# Side-chain choices in a nanobody against a Streptomyces Nudix protein

The target is a Nudix hydrolase domain-containing protein from Streptomyces, possibly a single domain of it.

Target sequence: MQELTLRVRVAAYVLRRRAGRPVELLVFDHDADLPPGTHVPAGGVAPGESLEEAVLREVAEECGLACVRVVRSVAEERTPHPIRHFPRHTTFFELAVAADADVPDAWDHRVTGAGRDNGMTFHCRFEPLPLAFSLADGQDAWLDRLEG

Starting nanobody sequence: QVQLQESGGGLVQAGGSLRLSCAASGRTSSIKAMGWYRQAPGKEREFVATILKFGGTNYADSVKGRFTISRDNAKNTVYLQMNSLKPEDTAVYYCAAITRPTVLISSIRESDYDYWGQGTQVTVSS

Predicted complex (target, then binder):
């Protein structure tokens, strides 16, 4: 009897808060042949890496964004991969964009690193909450837990 | 407050490889990004590569596919692996660090780097 290995993952709710404006969430779309839809930064935890280190790394690699900090964990869930069905344990974090950072509303980022998405272009943007659309892979499941 | 020390330079034949290291000391927790610049005789200093504290990299077009920047946060050290070296890669290579707030890796300019190493010579012979 073979058991599937649990994949430990993180996901990032990166929030931008500007006075007099709605709270905004960092999302991205893919150019490549990955599953379609809009995503938040997410990925697996490397050996020896803390969950907070992993989530900061995923934001940096997938979006090229440096001006964020981890605020808190928001939720944990155990759901199989939507295509390959292996078990996953994902911790969702709230991250905050630095208040004085002049981050564009949208930008393209060429993903770097060792993963399969290396060399792909991600179309990153901030979207006002509440979202007018769903996120891929159920990633919007815990947005109702976000508070300032 | 931050000191940077390059090592690993030297003489190599065209087509060869070298690995540069840059060890950071002092207030290293303030470092948001590190990078490499190079200056050939008679030329302006030019961008080579940058890496953010937690990952994410950017490269000059002239080195993409041949050079790889990486970091070891436990050692506060950044590496530049240089493969398929050409005579035009001959230069003094400088490590540099940013301690000021950094927004996007693609927006980083040379003037954003507030600490610099003394440089290490790389010479690629034909």

The site centres on a target loop, Gly64 to Cys67. Around it lie helical residues from Leu56 to Cys63, a loop from Ala101 to Pro104, strand residues including Trp107, and Thr112.

Numbering is sequential along each chain and follows no antibody scheme. All structures and binding effects here are computed predictions, not experimental measurements. Each mutant is compared with the parent sequence, meaning the best design so far.

## Phe54Val + Thr102Val + Ile105Met

Problem: Binder Phe54, in CDR2, contacts target Leu56 and Arg57. In CDR3, Thr102 touches target Ala66 and shares a backbone hydrogen bond with Cys67, while Ile105 touches and backbone-bonds to target Gly64. What follows from replacing all three?

Solution: The modelled interface improves greatly, and this mutant becomes the parent sequence. Val54 keeps target Leu56, Val102 keeps Ala66 without the Cys67 bond, and Met105 preserves the Gly64 interactions. These contacts do not explain the gain, and no single substitution can take the credit.

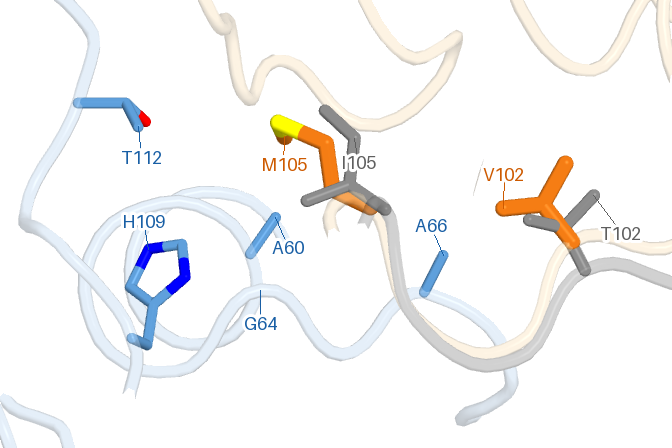
Ile105Met and Thr102Val near target Gly64 and Ala66, with old side chains gray, new ones orange and target residues blue. Throughout, dashed lines are the polar contacts of just the one model drawn; a bond that most other predictions lack is treated as absent in the text.

## Val103Pro

Problem: Binder Val103, in CDR3, forms a backbone hydrogen bond with target Ala66 and rests against target Cys67 and Val103. How does proline fare here?

Solution: The mutant is expected to be a much weaker binder. It has no reliable placement on the target, possibly because proline's ring restricts the shape of CDR3.

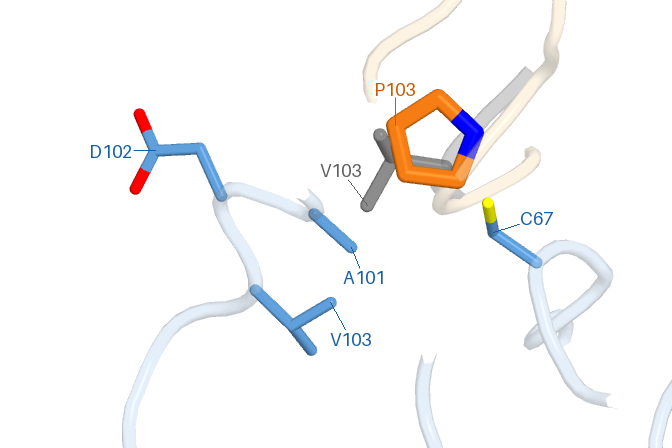
Val103Pro beside target Cys67, Ala101 and Val103.

## Val103Pro + Leu104Phe + Met105Ile

Problem: Binder Val103 and Met105 bond to the backbone of target Ala66 and Gly64, respectively. Between them, Leu104 contacts target Leu65, Pro104 and Trp107. What does rewriting this stretch do?

Solution: The modelled interface deteriorates sharply, and its geometry is uncertain. Proline was damaging alone and may be reason enough.

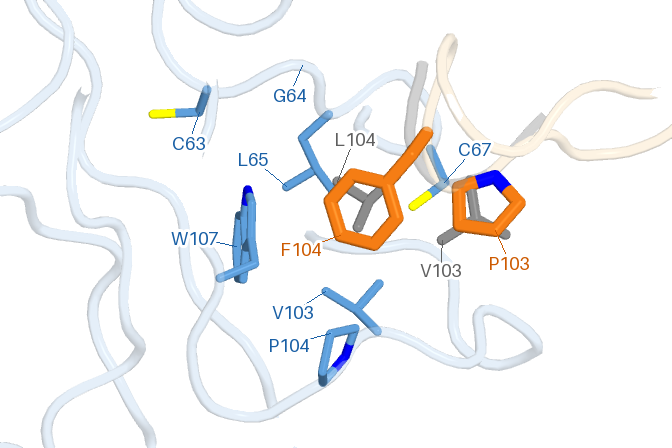
Leu104Phe and Val103Pro near target Leu65, Cys67 and Trp107.

## Leu104Phe

Problem: Binder Leu104 sits against the hydrophobic patch of target Leu65, Pro104 and Trp107. What if phenylalanine is the only substitution?

Solution: Predicted binding is far weaker. The ring reaches the same patch plus target Gly64, while binder Met105 stops packing against Gly64. The patch probably suits leucine's branched shape better than a broad, flat ring.

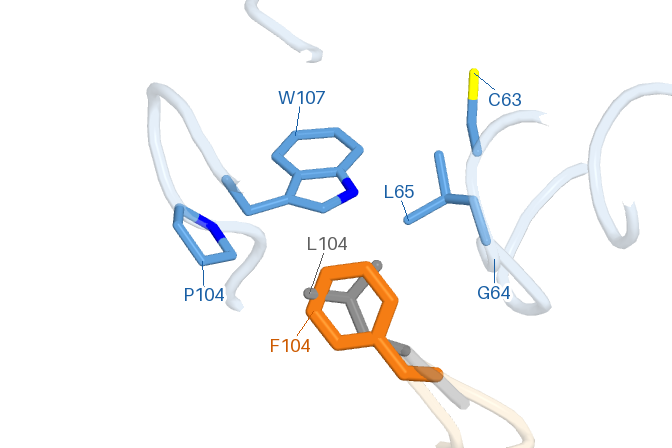
Leu104Phe among target Gly64, Leu65, Pro104 and Trp107.

## Met105Ile

Problem: Binder Met105 lies against target Gly64 and bonds to its backbone. How does returning to isoleucine compare?

Solution: The modelled interface improves, and Ile105 is carried forward. The Gly64 interactions persist, while target Thr112 gains a hydrogen bond from binder Thr57 and contact with binder Tyr59. Being beta-branched and less flexible than methionine, isoleucine may steady the nanobody's position.

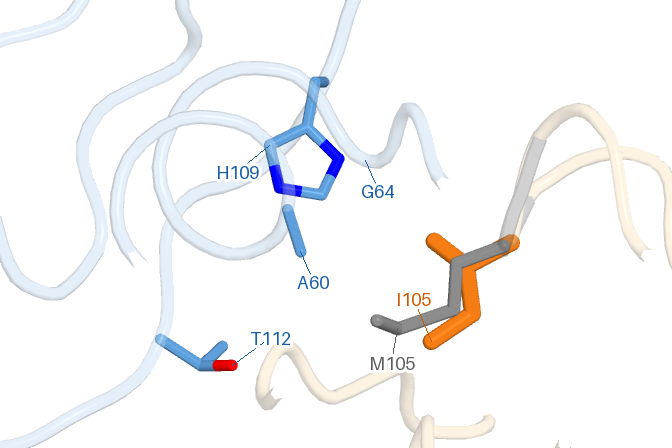
Met105Ile near target Gly64, His109 and Thr112.

## Leu104Phe beside Ile105

Problem: Binder Leu104 still contacts target Leu65, Pro104 and Trp107. With isoleucine next door, what does phenylalanine do?

Solution: This mutant is expected to bind much more weakly. Phe104 again adds target Gly64, but binder Thr57 and Tyr59 lose their hold on target Thr112. Accommodating the ring in CDR3 seems to shift CDR2.

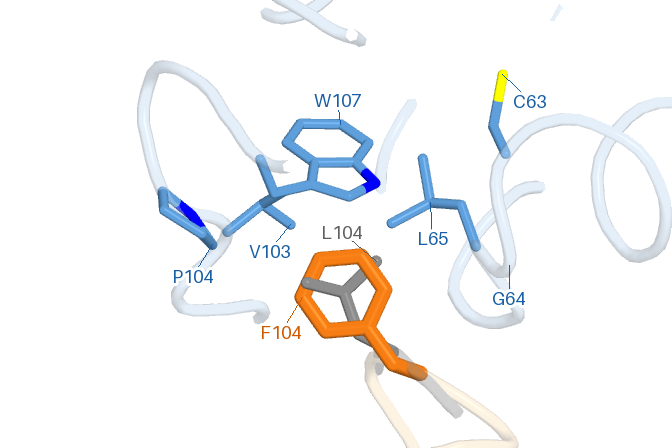
Leu104Phe with target Leu65, Pro104 and Trp107.

## Val103Trp

Problem: Binder Val103 touches target Cys67 and Val103 and backbone-bonds to Ala66. What is the effect of a much larger side chain?

Solution: The modelled interface deteriorates badly. Trp103 keeps the bond and Cys67 but trades target Val103 for Ala101 and Asp102, and binder Val102 loses target Ala66. The indole probably cannot fit where valine does.

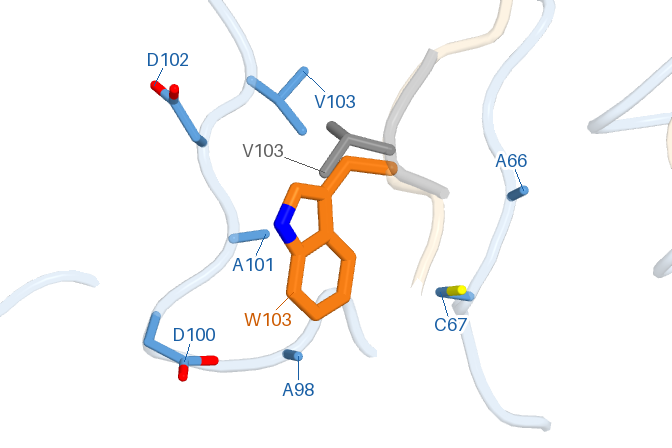
Val103Trp near target Cys67, Ala101 and Asp102.

## Val54Ile + Gly56Leu + Ile105Arg

Problem: In CDR2, binder Val54 now only grazes target Arg57 and Ala60, and Gly56 grazes Ala60 and Glu61. Binder Ile105 holds target Gly64. What comes of enlarging all three?

Solution: A far weaker binder is predicted, with no dependable bound arrangement. Crowding at the target helix or a charge at position 105 could be responsible, but the effects cannot be separated.

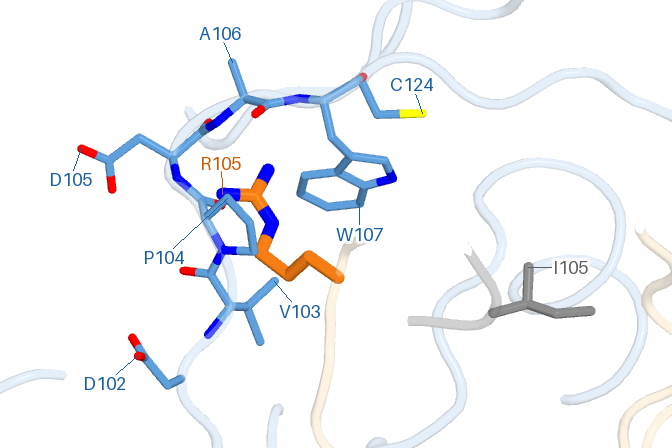
Ile105Arg, with the mutant laid onto the parent sequence's pose, near target Pro104, Asp105 and Trp107.

## Val102Ala

Problem: Binder Val102 leans on target Ala66. What happens when it is trimmed to alanine?

Solution: The modelled interface deteriorates substantially. Ala102 hardly reaches target Ala66 or Cys67, which suggests that valine's methyl groups supply useful hydrophobic contact.

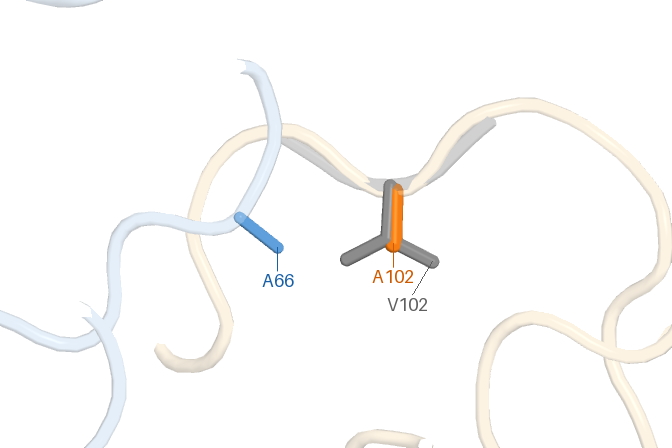
Val102Ala opposite target Ala66.

## Leu52Phe

Problem: Binder Leu52, in CDR2, lightly brushes target Ala60, Gly64 and Ala66. How does an aromatic ring compare?

Solution: The mutant is expected to be a weaker binder. Phe52 finds no consistent contact. Binder Val54 and Ile105 gain interactions, but target Thr112 loses a hydrogen bond from Thr57 and its contact with Tyr59. The ring may nudge CDR2 out of position.

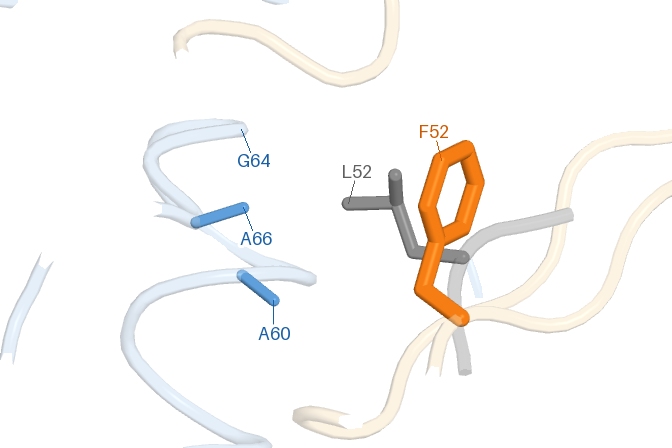
Leu52Phe facing target Ala60, Gly64 and Ala66.

## Val54Ala

Problem: Binder Val54 makes only glancing contact with target Arg57 and Ala60. What does shortening it do?

Solution: A stronger binder is predicted, and Ala54 joins the parent sequence. Alanine rests against target Leu56, perhaps because a small side chain lets CDR2 settle more easily against the helix.

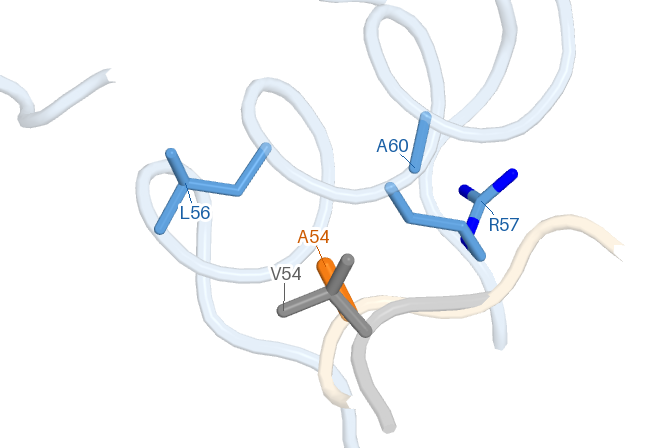
Val54Ala beside target Leu56, Arg57 and Ala60.

## Tyr59Thr

Problem: Binder Tyr59, in CDR2, lies against target Thr112. What follows from exchanging it for threonine?

Solution: Predicted binding is essentially unchanged, and the parent sequence keeps tyrosine. Thr59 makes no lasting contact, while binder framework residue Lys64 packs against target Arg110. Either the ring contributes little or the new contact offsets its loss.

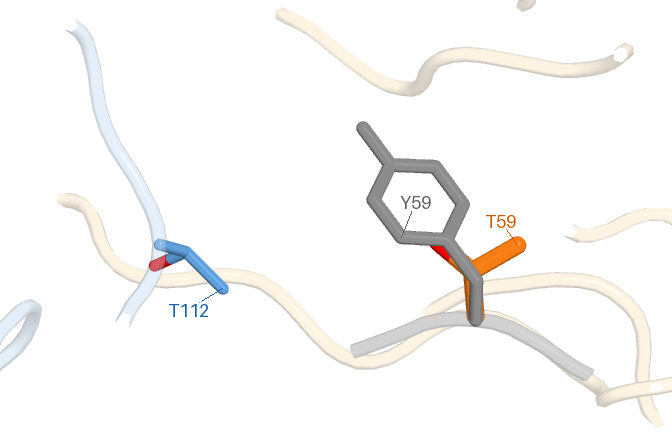
Tyr59Thr near target Thr112.

## Leu104Phe with Ala54 present

Problem: Binder Leu104 meets target Leu65, Pro104 and Trp107. How does phenylalanine fare now that CDR2 carries Ala54?

Solution: The modelled interface deteriorates severely, leaving no trustworthy placement. The same result across different parent sequences points to a local mismatch in shape.

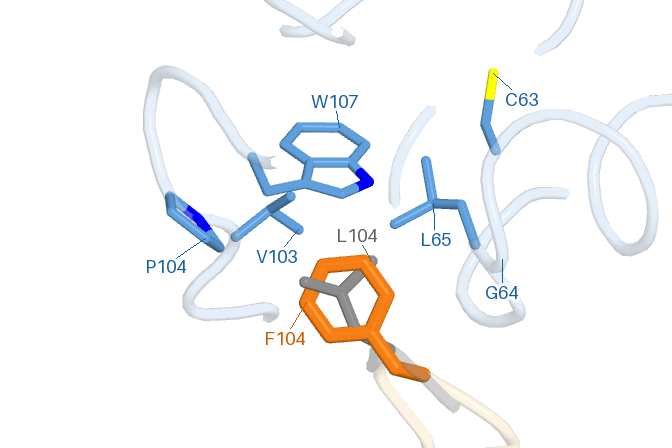
Leu104Phe alongside target Leu65, Pro104 and Trp107.

## Gly56Tyr

Problem: Binder Gly56 just skims target Ala60 and Glu61. What does adding a tyrosine side chain do?

Solution: Much weaker binding is expected, and the bound geometry is unresolved. There may be too little room beside the helix, or CDR2 may need backbone angles that glycine adopts most easily.

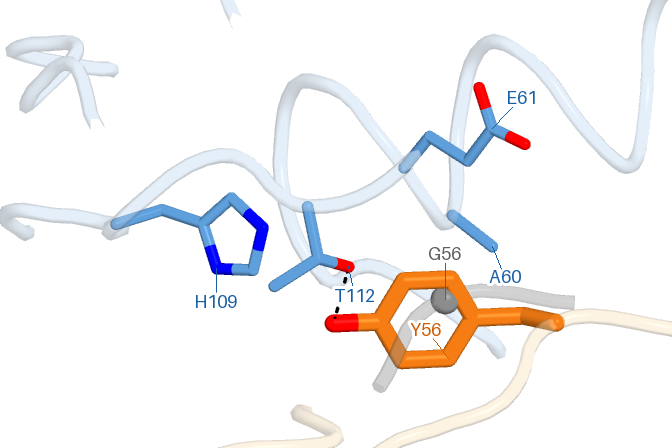
Gly56Tyr near target Ala60, Glu61 and Thr112.

## Leu52Glu

Problem: Binder Leu52 now packs against target Ala60 and Ala66. How does glutamate perform there?

Solution: The modelled interface deteriorates greatly. Glu52 retains Ala66 but loses Ala60. A carboxylate probably pays to shed water here, since alanines offer no compensating charge.

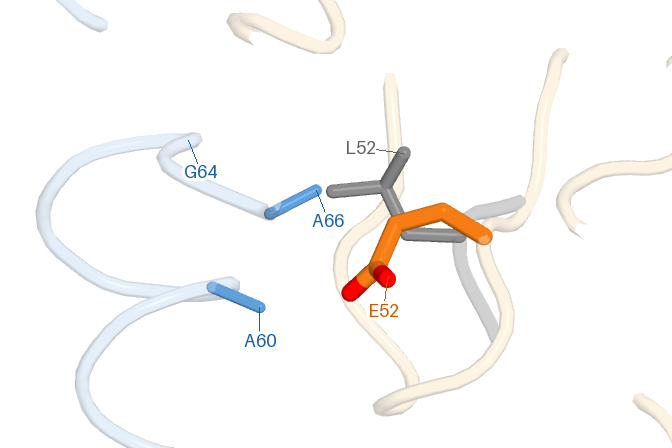
Leu52Glu opposite target Ala60, Gly64 and Ala66.

## Ala54Gln + Val103Tyr + Ile105Ser

Problem: Binder Ala54 touches target Leu56, binder Val103 touches target Cys67 and Val103, and binder Ile105 covers target Gly64. What do more polar side chains bring?

Solution: The mutant is expected to be a far weaker binder. The backbone bonds and most contacts survive, although Tyr103 exchanges target Val103 for Ala101. That resembles the tryptophan mutant and suggests a poor aromatic fit, but the other substitutions may contribute.

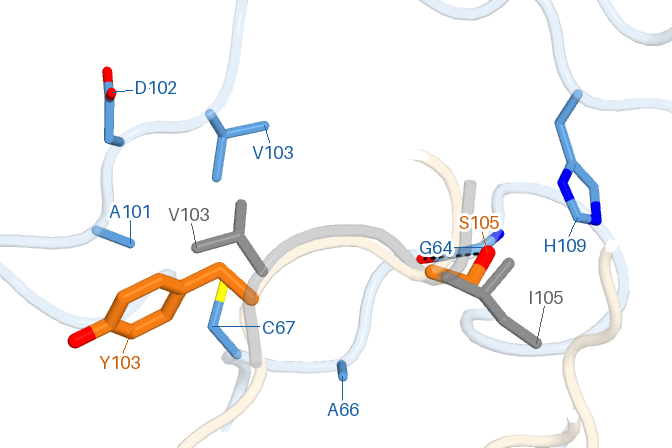
Val103Tyr and Ile105Ser near target Gly64, Cys67 and Ala101.

## Gly56Gln + Tyr59Phe + Leu104Tyr

Problem: Binder Gly56 brushes target Ala60 and Glu61, Tyr59 meets target Thr112, and Leu104 contacts target Leu65, Pro104 and Trp107. How does this combination compare?

Solution: Predicted binding falls steeply, with no clear docking arrangement. Larger residues at positions 56 and 104 were each harmful in single mutants, so both are plausible causes, though neither is isolated here.

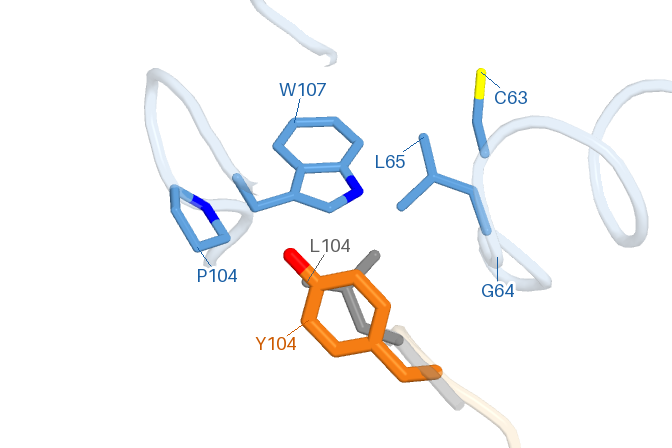
Leu104Tyr among target Leu65, Pro104 and Trp107.

## Val103Pro with Ala54 and Ile105 present

Problem: Binder Val103 still bonds to target Ala66 and touches target Cys67 and Val103. What does proline do in this parent sequence?

Solution: The modelled interface deteriorates sharply. Pro103 keeps Cys67 and the Ala66 bond, presumably through its carbonyl, since proline has no backbone NH. It loses target Val103, and binder Val102 loses target Ala66, consistent with a constrained loop that packs less well.

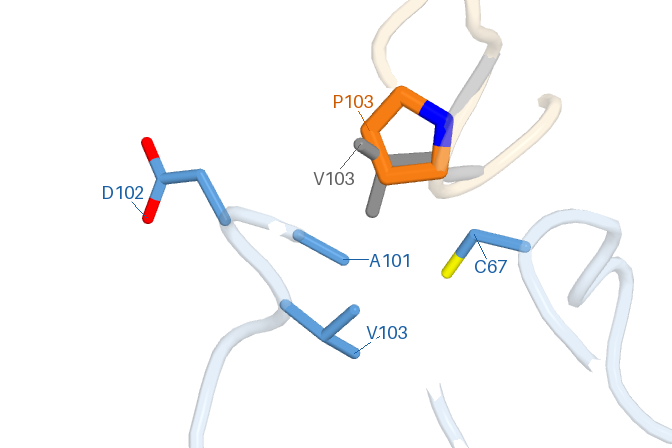
Val103Pro next to target Cys67, Asp102 and Val103.

## What the target wants from a binder

The best design carries Phe54Ala + Thr102Val relative to the start and is expected to be a much stronger binder, with a confidently modelled interface.

Final sequence: QVQLQESGGGLVQAGGSLRLSCAASGRTSSIKAMGWYRQAPGKEREFVATILKAGGTNYADSVKGRFTISRDNAKNTVYLQMNSLKPEDTAVYYCAAITRPVVLISSIRESDYDYWGQGTQVTVSS

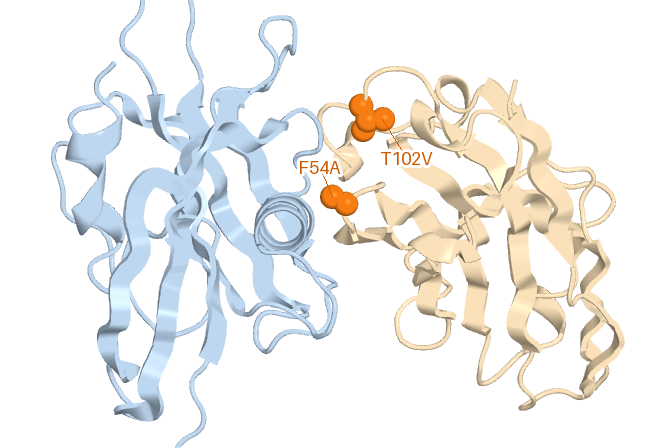
The final complex, with the target pale blue, the binder pale orange and the Phe54Ala and Thr102Val side chains as orange spheres.

The predictions favor a CDR3 that pairs backbone hydrogen bonds with branched aliphatic side chains. Binder Val103 and Ile105 bond to target Ala66 and Gly64, Val102 covers target Ala66, and Leu104 fits against target Leu65, Pro104 and Trp107.

In CDR2, they favor leucine at 52 against the target's alanines, with alanine at 54 and glycine at 56 beside the helix. Binder Thr57 hydrogen-bonds to target Thr112, though it is never varied, and position 59 accepts tyrosine or threonine.

The predictions argue against aromatic rings at binder positions 52, 56, 103 and 104, proline at 103, a negative charge at 52 and alanine at 102. This surface appears to reward a close nonpolar fit more than added bulk.